# Designing a minibinder for an acidic face of a DUF4259 protein

A methionine offers a greasy foothold among the aspartates and glutamates of this site. The target is a DUF4259 domain-containing protein from Clostridiaceae, and the binder is a helical miniprotein of 66 residues. All structures and binding outcomes here are computed rather than measured, so they may be mistaken.

Target sequence: MGIWGIDIFEDDLALDIKDMFEELVESGESIESAVSIVLEDFEESLEDFDEGATVVLALCELAAEKGNITEDLKSELSRLSSNNEYWNYLREESEALYEARRGLLNKLIKRI

Starting binder: ESWEHRRLPRKARQIIRRYAKYGHSPREIREAVAEEAKKFGMELTEEEKREHDEFIEEKVAAHYAQ

Predicted complex (target, then binder):
Amino acid sequence: MGIWGIDIFEDDLALDIKDMFEELVESGESIESAVSIVLEDFEESLEDFDEGATVVLALCELAAEKGNITEDLKSELSRLSSNNEYWNYLREESEALYEARRGLLNKLIKRI
Amino acid sequence: ESWEHRRLPRKARQIIRRYAKYGHSPREIREAVAEEAKKFGMELTEEEKREHDEFIEEKVAAHYAQ
Repeated sequence: MGIWGIDIFEDDLALDIKDMFEELVESGESIESAVSIVLEDFEESLEDFDEGATVVLALCELAAEKGNITEDLKSELSRLSSNNEYWNYLREESEALYEARRGLLNKLIKRI
Repeated sequence: ESWEHRRLPRKARQIIRRYAKYGHSPREIREAVAEEAKKFGMELTEEEKREHDEFIEEKVAAHYAQ
């Protein structure tokens, strides 16, 4: 497990996603295209029971900071919201982490 | 573009996280990374190999600390 703080970007996977996303945007990709490319590049992480939530939350936060959560991310965020097994697992791991990630999810959903 | 040049190091880190989480040895992880490098027709620099070795040790250690 990577080091995890209350900030989503205190995780090495989330930082790798941030680096790639920012490079794509800086190179001229649209937000929609950058999201699509990152999701494809991190497909195996996205499909992982644990890492998948990190991918979705980090990328949603990055896209939201640029002004818009894309259609691809809305779909992934909805899927994450409904993944009760993950949320139960996270709560058993750390109540504080659960509250932080759930709060981030709720914030992001309001922006859809 | 610069993200394309980092494709192999980025994929290597993903392999390292997953294989270590599922209990693979450092040797197995290095072999999986090497196989991925062949798919891209690319080779890691000596510096990247050292950085990845450190990352492998970190993730394998984290697995056994669970």

The binder lays its arginine-rich first helix across the site, while its third helix approaches the target's Asp12. Each round makes replacements in the binder and compares the variant with the best design so far.

## Round 1. Does Trp3→Phe + Arg10→Trp undermine what the starting design does well?

Result: No, predicted binding keeps pace, and the starting design stays.

Phe3 still meets the target's Met20 and Leu24 but trades Ile37 for Glu23. Trp10 gives up arginine's salt bridge to the target's Asp41 and lies against Asp16, Asp19 and Met20. The two effects may cancel.

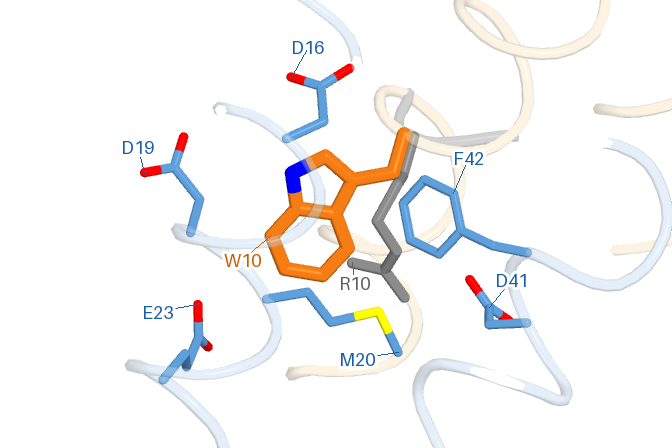
Arg10→Trp near the target's Asp16, Asp19, Met20 and Asp41, with the old side chain gray, the new one orange and target residues blue. Here and below, any dashes link polar atoms that lie close in one sampled model; the description keeps to bonds found in a majority of the models.

## Round 2. Does the binder bind better with Glu1→Pro?

Result: No, predicted binding is about the same, so nothing changes.

Glu1 only grazes the target's Ser27, and proline makes no lasting contact. This tip of the binder seems to contribute little.

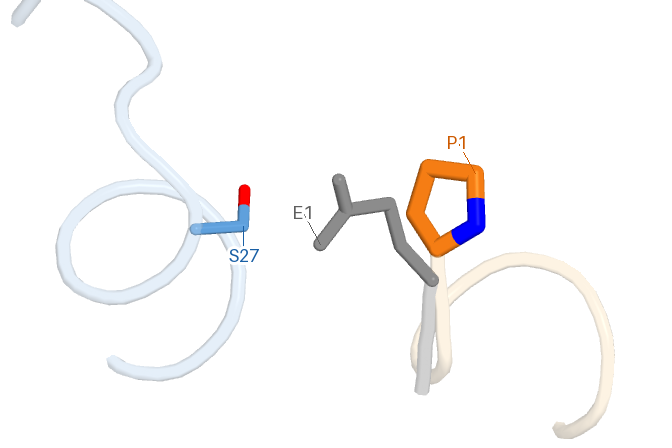
Glu1→Pro beside the target's Ser27.

## Round 3. Does Arg10→Trp + Asp53→Glu favor binding or disfavor it?

Result: The prediction favors it, and both replacements carry forward.

Trp10 again covers the target's Asp16, Asp19 and Met20, now with a hydrogen bond to Asp19, which also pairs with the binder's Arg6. Position 53 stays off the interface. A broad ring plausibly suits methionine's flexible, nonpolar side chain, though neither replacement is tested alone.

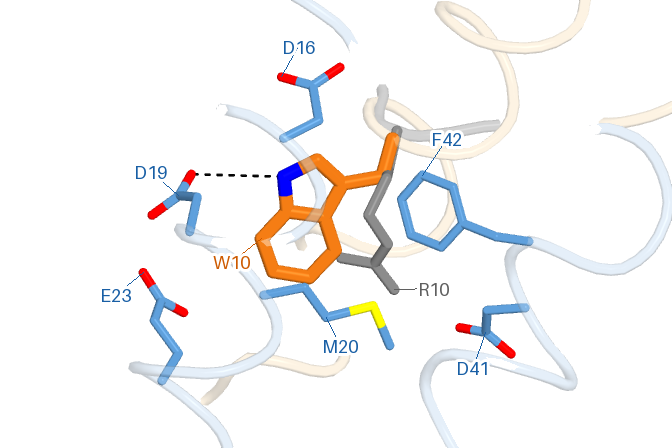
Arg10→Trp with the target's Asp16, Asp19, Met20 and Phe42.

## Round 4. Would I regret ordering Trp10→Arg + Lys59→Arg?

Result: Probably; predicted binding gets worse, and round 3's design stays.

Arg10 forms a salt bridge with the target's Glu23 but leaves Asp19, and the binder's Gln14 loses its bond to the target's Asp41 backbone. Arg59 keeps lysine's bridge to the target's Asp12, making the missing ring the likelier cause.

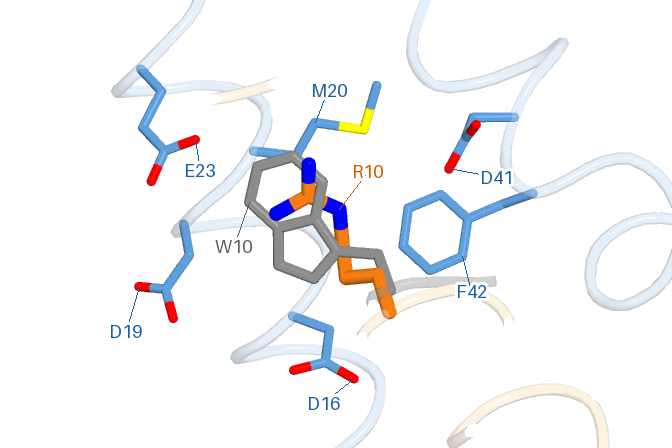
Trp10→Arg among the target's Asp19, Met20 and Glu23.

## Round 5. Is Trp3→Leu + Gln14→Arg + Lys59→Tyr a gain-of-binding variant?

Result: No, it loses a great deal of predicted binding and is dropped.

The variant cannot be placed reliably on the target. It alters three anchors together: Trp3's nonpolar contacts, Gln14's hydrogen bonds to the target's Asp41 backbone and Ser45, and Lys59's bridge to the target's Asp12. Any could be responsible.

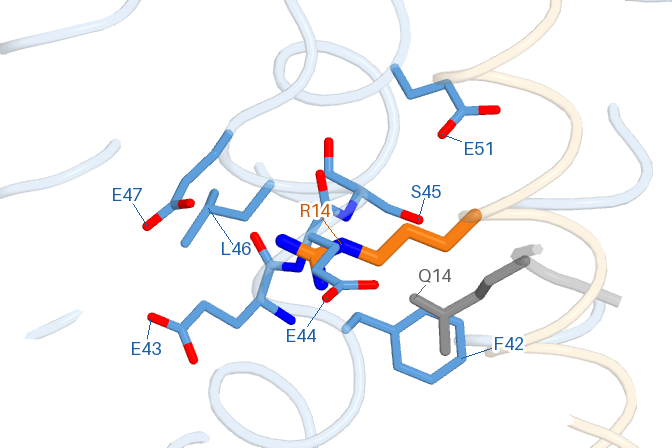
Gln14→Arg near the target's Phe42, Glu44 and Ser45, with the variant laid onto the earlier design's pose.

## Round 6. Does Glu58→Ala outperform the best design so far?

Result: No, it is predicted to underperform, so Glu58 stays.

Glu58 sits near the target's Asp12, and alanine removes that pairing of like charges without adding a contact. That ought to help, so the contacts do not explain the loss.

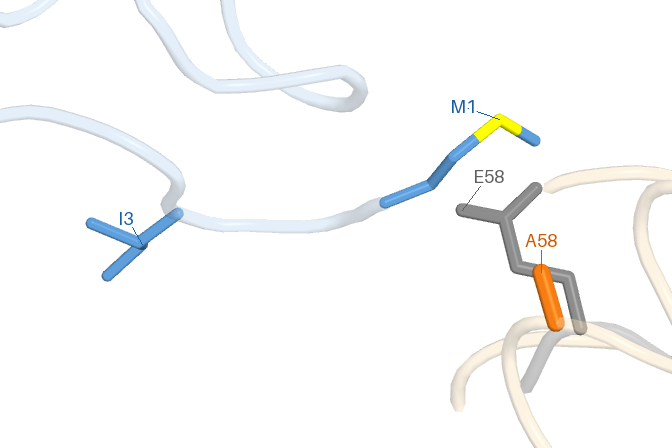
Glu58→Ala with the target's Met1 and Ile3.

## Round 7. Does Glu1→Pro + Trp3→Phe + His52→Leu undermine what already works?

Result: No, it builds on it, with better predicted binding. All three carry forward.

Phe3 again swaps the target's Ile37 for Glu23, and the binder's Arg6 and Trp10 lose their polar links to the target's Asp19. Neither Pro1 nor Leu52 holds a target contact. Leucine might steady the binder's third helix, but the interface offers no clear explanation.

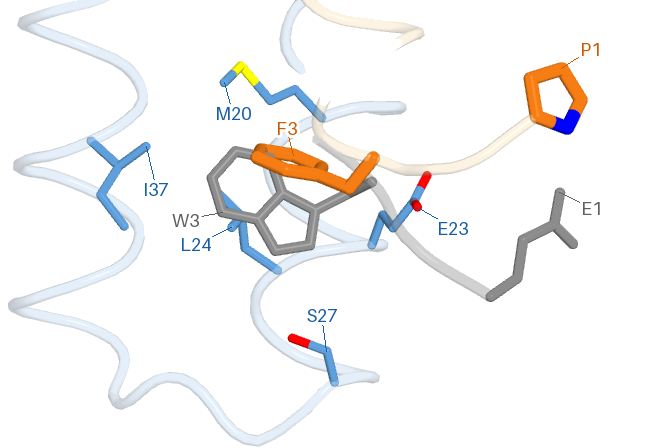
Trp3→Phe and Glu1→Pro near the target's Met20, Leu24, Ser27 and Ile37.

## Round 8. Does the binder bind better with Phe3→Trp?

Result: Yes, predicted binding is better, and Trp3 is kept.

Tryptophan holds the target's Glu23 and Leu24 and reaches Ile37 in place of Met20. The binder's Arg6 regains its bridge to the target's Asp19. This single replacement suggests that the larger ring fills the nonpolar patch better.

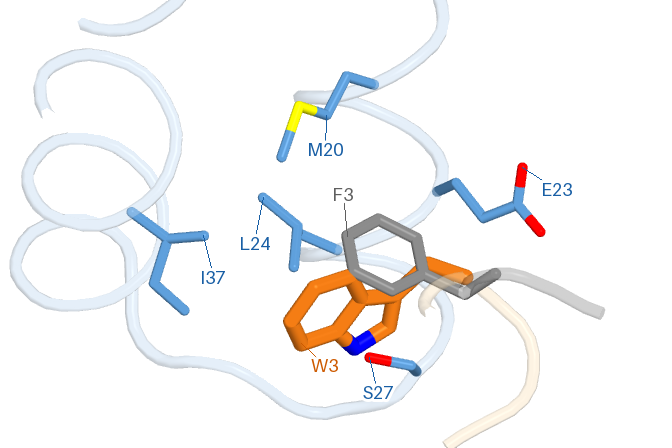
Phe3→Trp beside the target's Met20, Glu23, Leu24 and Ile37.

## Round 9. Does Arg7→Met + Arg17→Leu + Arg18→Met favor binding or disfavor it?

Result: The prediction strongly disfavors it, and round 8's design stays.

No convincing complex emerges. Arg7 had paired with the target's Asp41, Arg17 with Asp12 and Asp16, and Arg18 had hydrogen-bonded to Ser45. Three nonpolar substitutes probably leave this acidic surface short of partners.

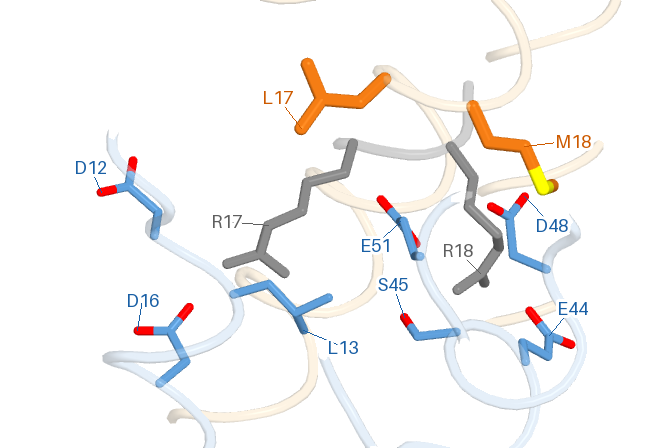
Arg17→Leu and Arg18→Met near the target's Asp12, Asp16, Glu44 and Ser45.

## Round 10. Would I regret ordering Trp10→Met + Phe55→Asn + Glu58→Arg?

Result: Probably; predicted binding gets far worse, and none is kept.

Met10 no longer covers the target's Asp16, Asn55 loses phenylalanine's contact with the target's Asp12, and Arg58 finds no partner. The binder's Arg18 gains bridges to the target's Asp48 and Glu51, but these apparently cannot offset the losses.

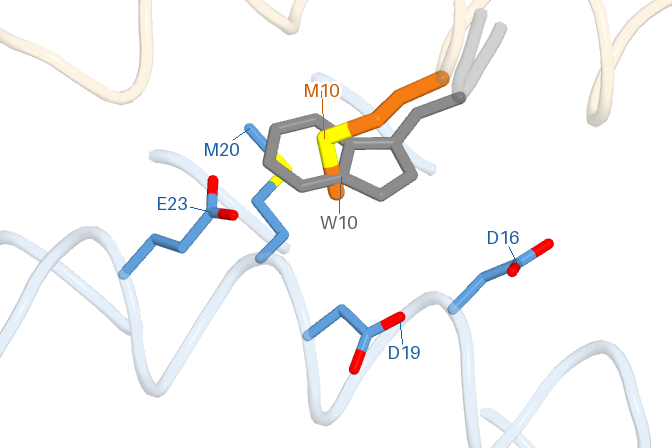
Trp10→Met beside the target's Asp16, Asp19 and Met20.

## Round 11. Is Arg17→Tyr + Glu58→Ser a gain-of-binding variant?

Result: No, predicted binding falls sharply, and the variant is set aside.

Its position on the target becomes uncertain. Tyrosine cannot reproduce Arg17's salt bridges to the target's Asp12 and Asp16. Losing Glu58 was already costly in round 6, however, so both replacements may contribute.

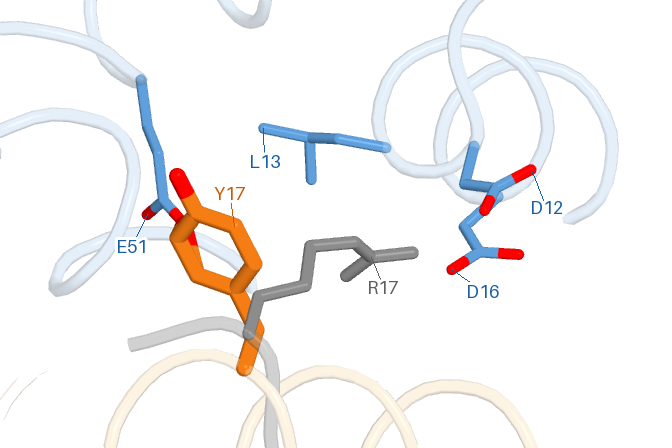
Arg17→Tyr near the target's Asp12, Leu13 and Asp16.

## Round 12. Does Glu58→Pro outperform the best design so far?

Result: No, it underperforms in the prediction, and Glu58 remains.

Proline also removes the like charge beside the target's Asp12 and makes no contact. It can distort a helix, but helix-friendly alanine lost too, so glutamate may supply something the contacts do not reveal.

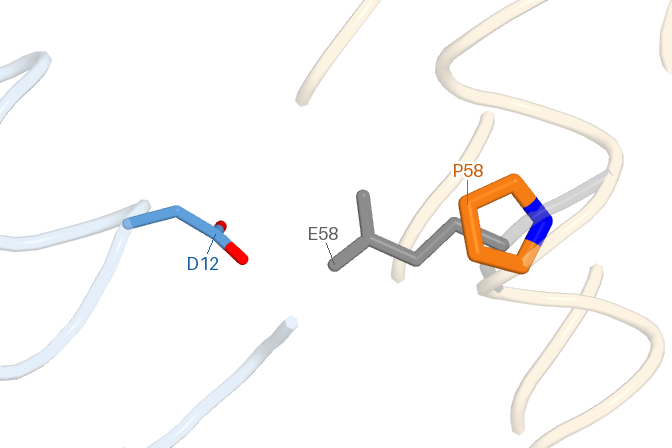
Glu58→Pro near the target's Asp12.

## Round 13. Does Arg13→Tyr undermine what already works?

Result: Yes, it severely undermines predicted binding, so Arg13 stays.

Arg13 both rests against the target's Asp16 and forms a salt bridge with it. Tyrosine alone is enough to leave the binder without a dependable placement, suggesting that this spot needs a long, positive side chain.

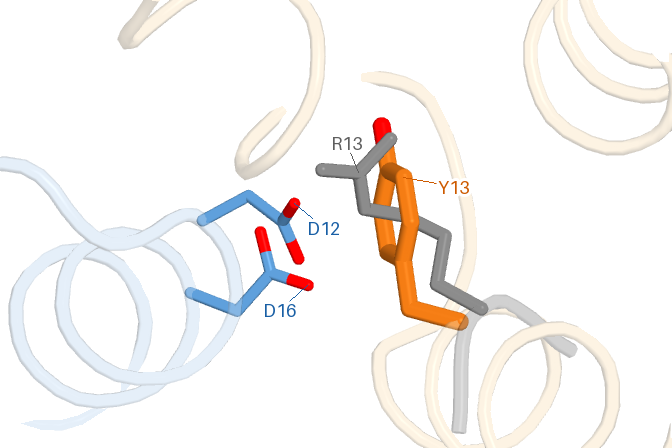
Arg13→Tyr near the target's Asp12 and Asp16, with the variant laid onto the earlier design's pose.

## Round 14. Does the binder bind better with Arg18→Asn + Tyr22→Asn?

Result: No, predicted binding is far worse, and both are discarded.

Asn18 bonds to the target's Glu44 instead of Ser45, while Asn22 loses tyrosine's hydrogen bond to the target's Asp48. The binder shifts, and its Trp3, Arg6 and Lys11 each lose a contact. The asparagines may be too short to hold it in place.

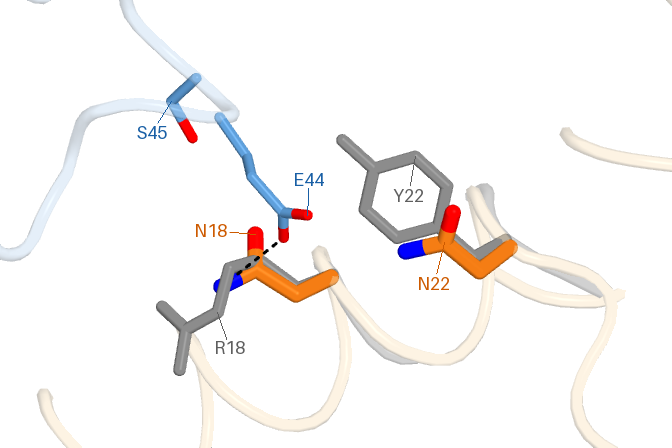
Arg18→Asn and Tyr22→Asn near the target's Glu44 and Ser45, with the old binder laid onto the new pose.

## Round 15. Does Pro9→Leu + Arg18→Gln favor binding or disfavor it?

Result: It favors predicted binding, and both carry forward.

Gln18 trades arginine's bond to the target's Ser45 for hydrogen bonds to the Glu44 backbone and Glu51. Leu9 makes no steady target contact, but removing proline may regularize the binder's first helix. Either could account for the gain.

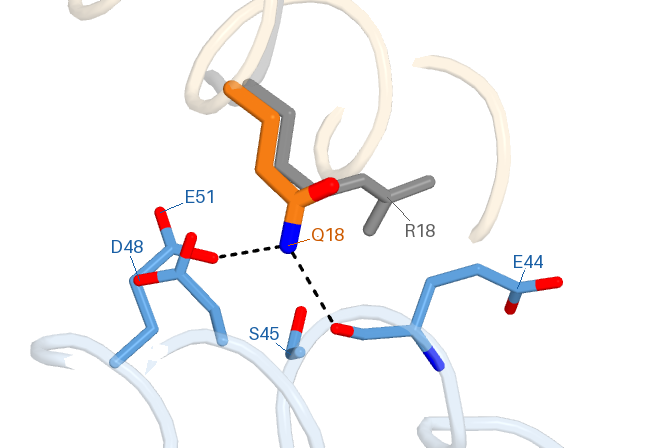
Arg18→Gln among the target's Glu44, Ser45, Asp48 and Glu51.

## Round 16. Would I regret ordering Trp10→Arg + Gln18→Arg?

Result: Probably; predicted binding worsens, and round 15's design stays.

The arginines form salt bridges with the target's Glu23 and Glu44. In exchange, the binder loses Trp10's contact with the target's Asp19, Gln18's hydrogen bonds and Lys11's bridge to the target's Glu44. Extra positive charge does not automatically help, it seems.

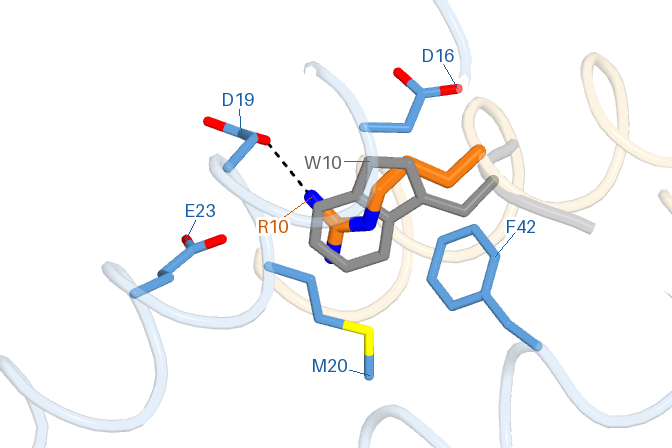
Trp10→Arg with the target's Asp16, Asp19, Met20 and Glu23.

## Round 17. Is Trp3→Leu + Arg7→Lys + Phe55→Lys a gain-of-binding variant?

Result: No, it loses predicted binding by a wide margin and is dropped.

Leu3 leaves the target's Met20 and Leu24, merely brushing Glu23. Lys7 preserves the bridge to the target's Asp41. Lys55 pairs with the target's Asp12, but the binder's Arg17 loses its bond to that residue's backbone. Both lost rings are plausible causes.

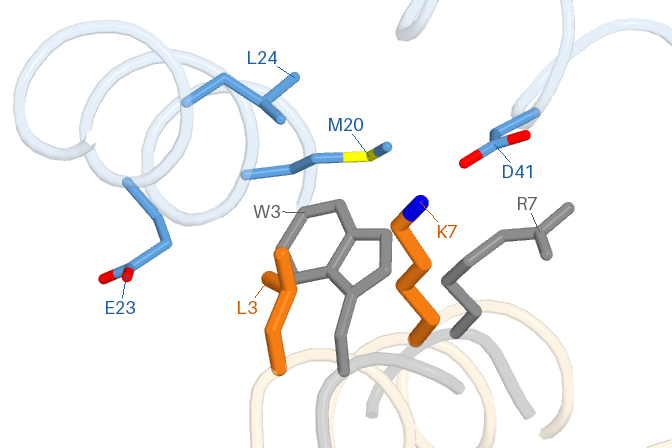
Trp3→Leu and Arg7→Lys near the target's Met20, Glu23, Leu24 and Asp41.

## What this target wants from a binder

The best design overall comes from round 15, with far better predicted binding than the start and a confidently modelled interface. It carries Glu1→Pro + Pro9→Leu + Arg10→Trp + Arg18→Gln + His52→Leu + Asp53→Glu.

Final binder: PSWEHRRLLWKARQIIRQYAKYGHSPREIREAVAEEAKKFGMELTEEEKRELEEFIEEKVAAHYAQ

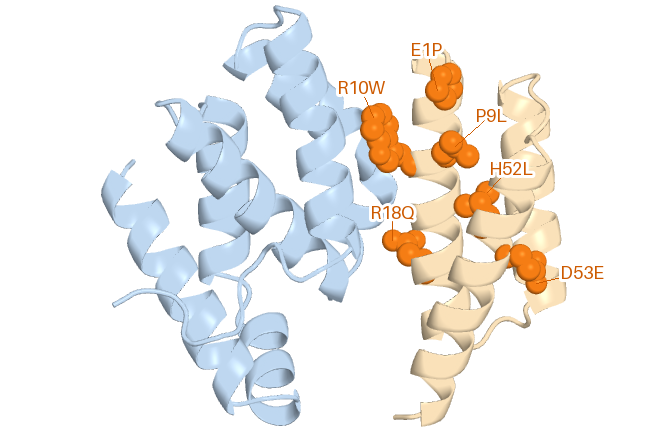
The final complex, with the target pale blue, the binder pale orange and side chains that differ from the start as orange spheres.

The predictions favor large aromatic rings around the target's Met20 and Leu24, supplied by the binder's Trp3 and Trp10. They also favor well-placed positive charges: the binder's Arg13 and Arg17 face the target's Asp16 and Asp12, supported by Arg6, Arg7, Lys11, Lys21 and Lys59 along the acidic surface. The binder's Gln14, Gln18 and Tyr22 add hydrogen bonds across the target's stretch from Asp41 to Glu51, and its Phe55 rests against the target's Asp12.

The evidence is cleanest for the binder's Trp3, Arg13 and Glu58, each tested alone; the rest comes from combined replacements or modelled contacts. The predictions argue against shrinking the aromatic anchors, making the central arginines uncharged, or trading rings for extra salt bridges. They also favor keeping Glu58, however awkward its charge looks.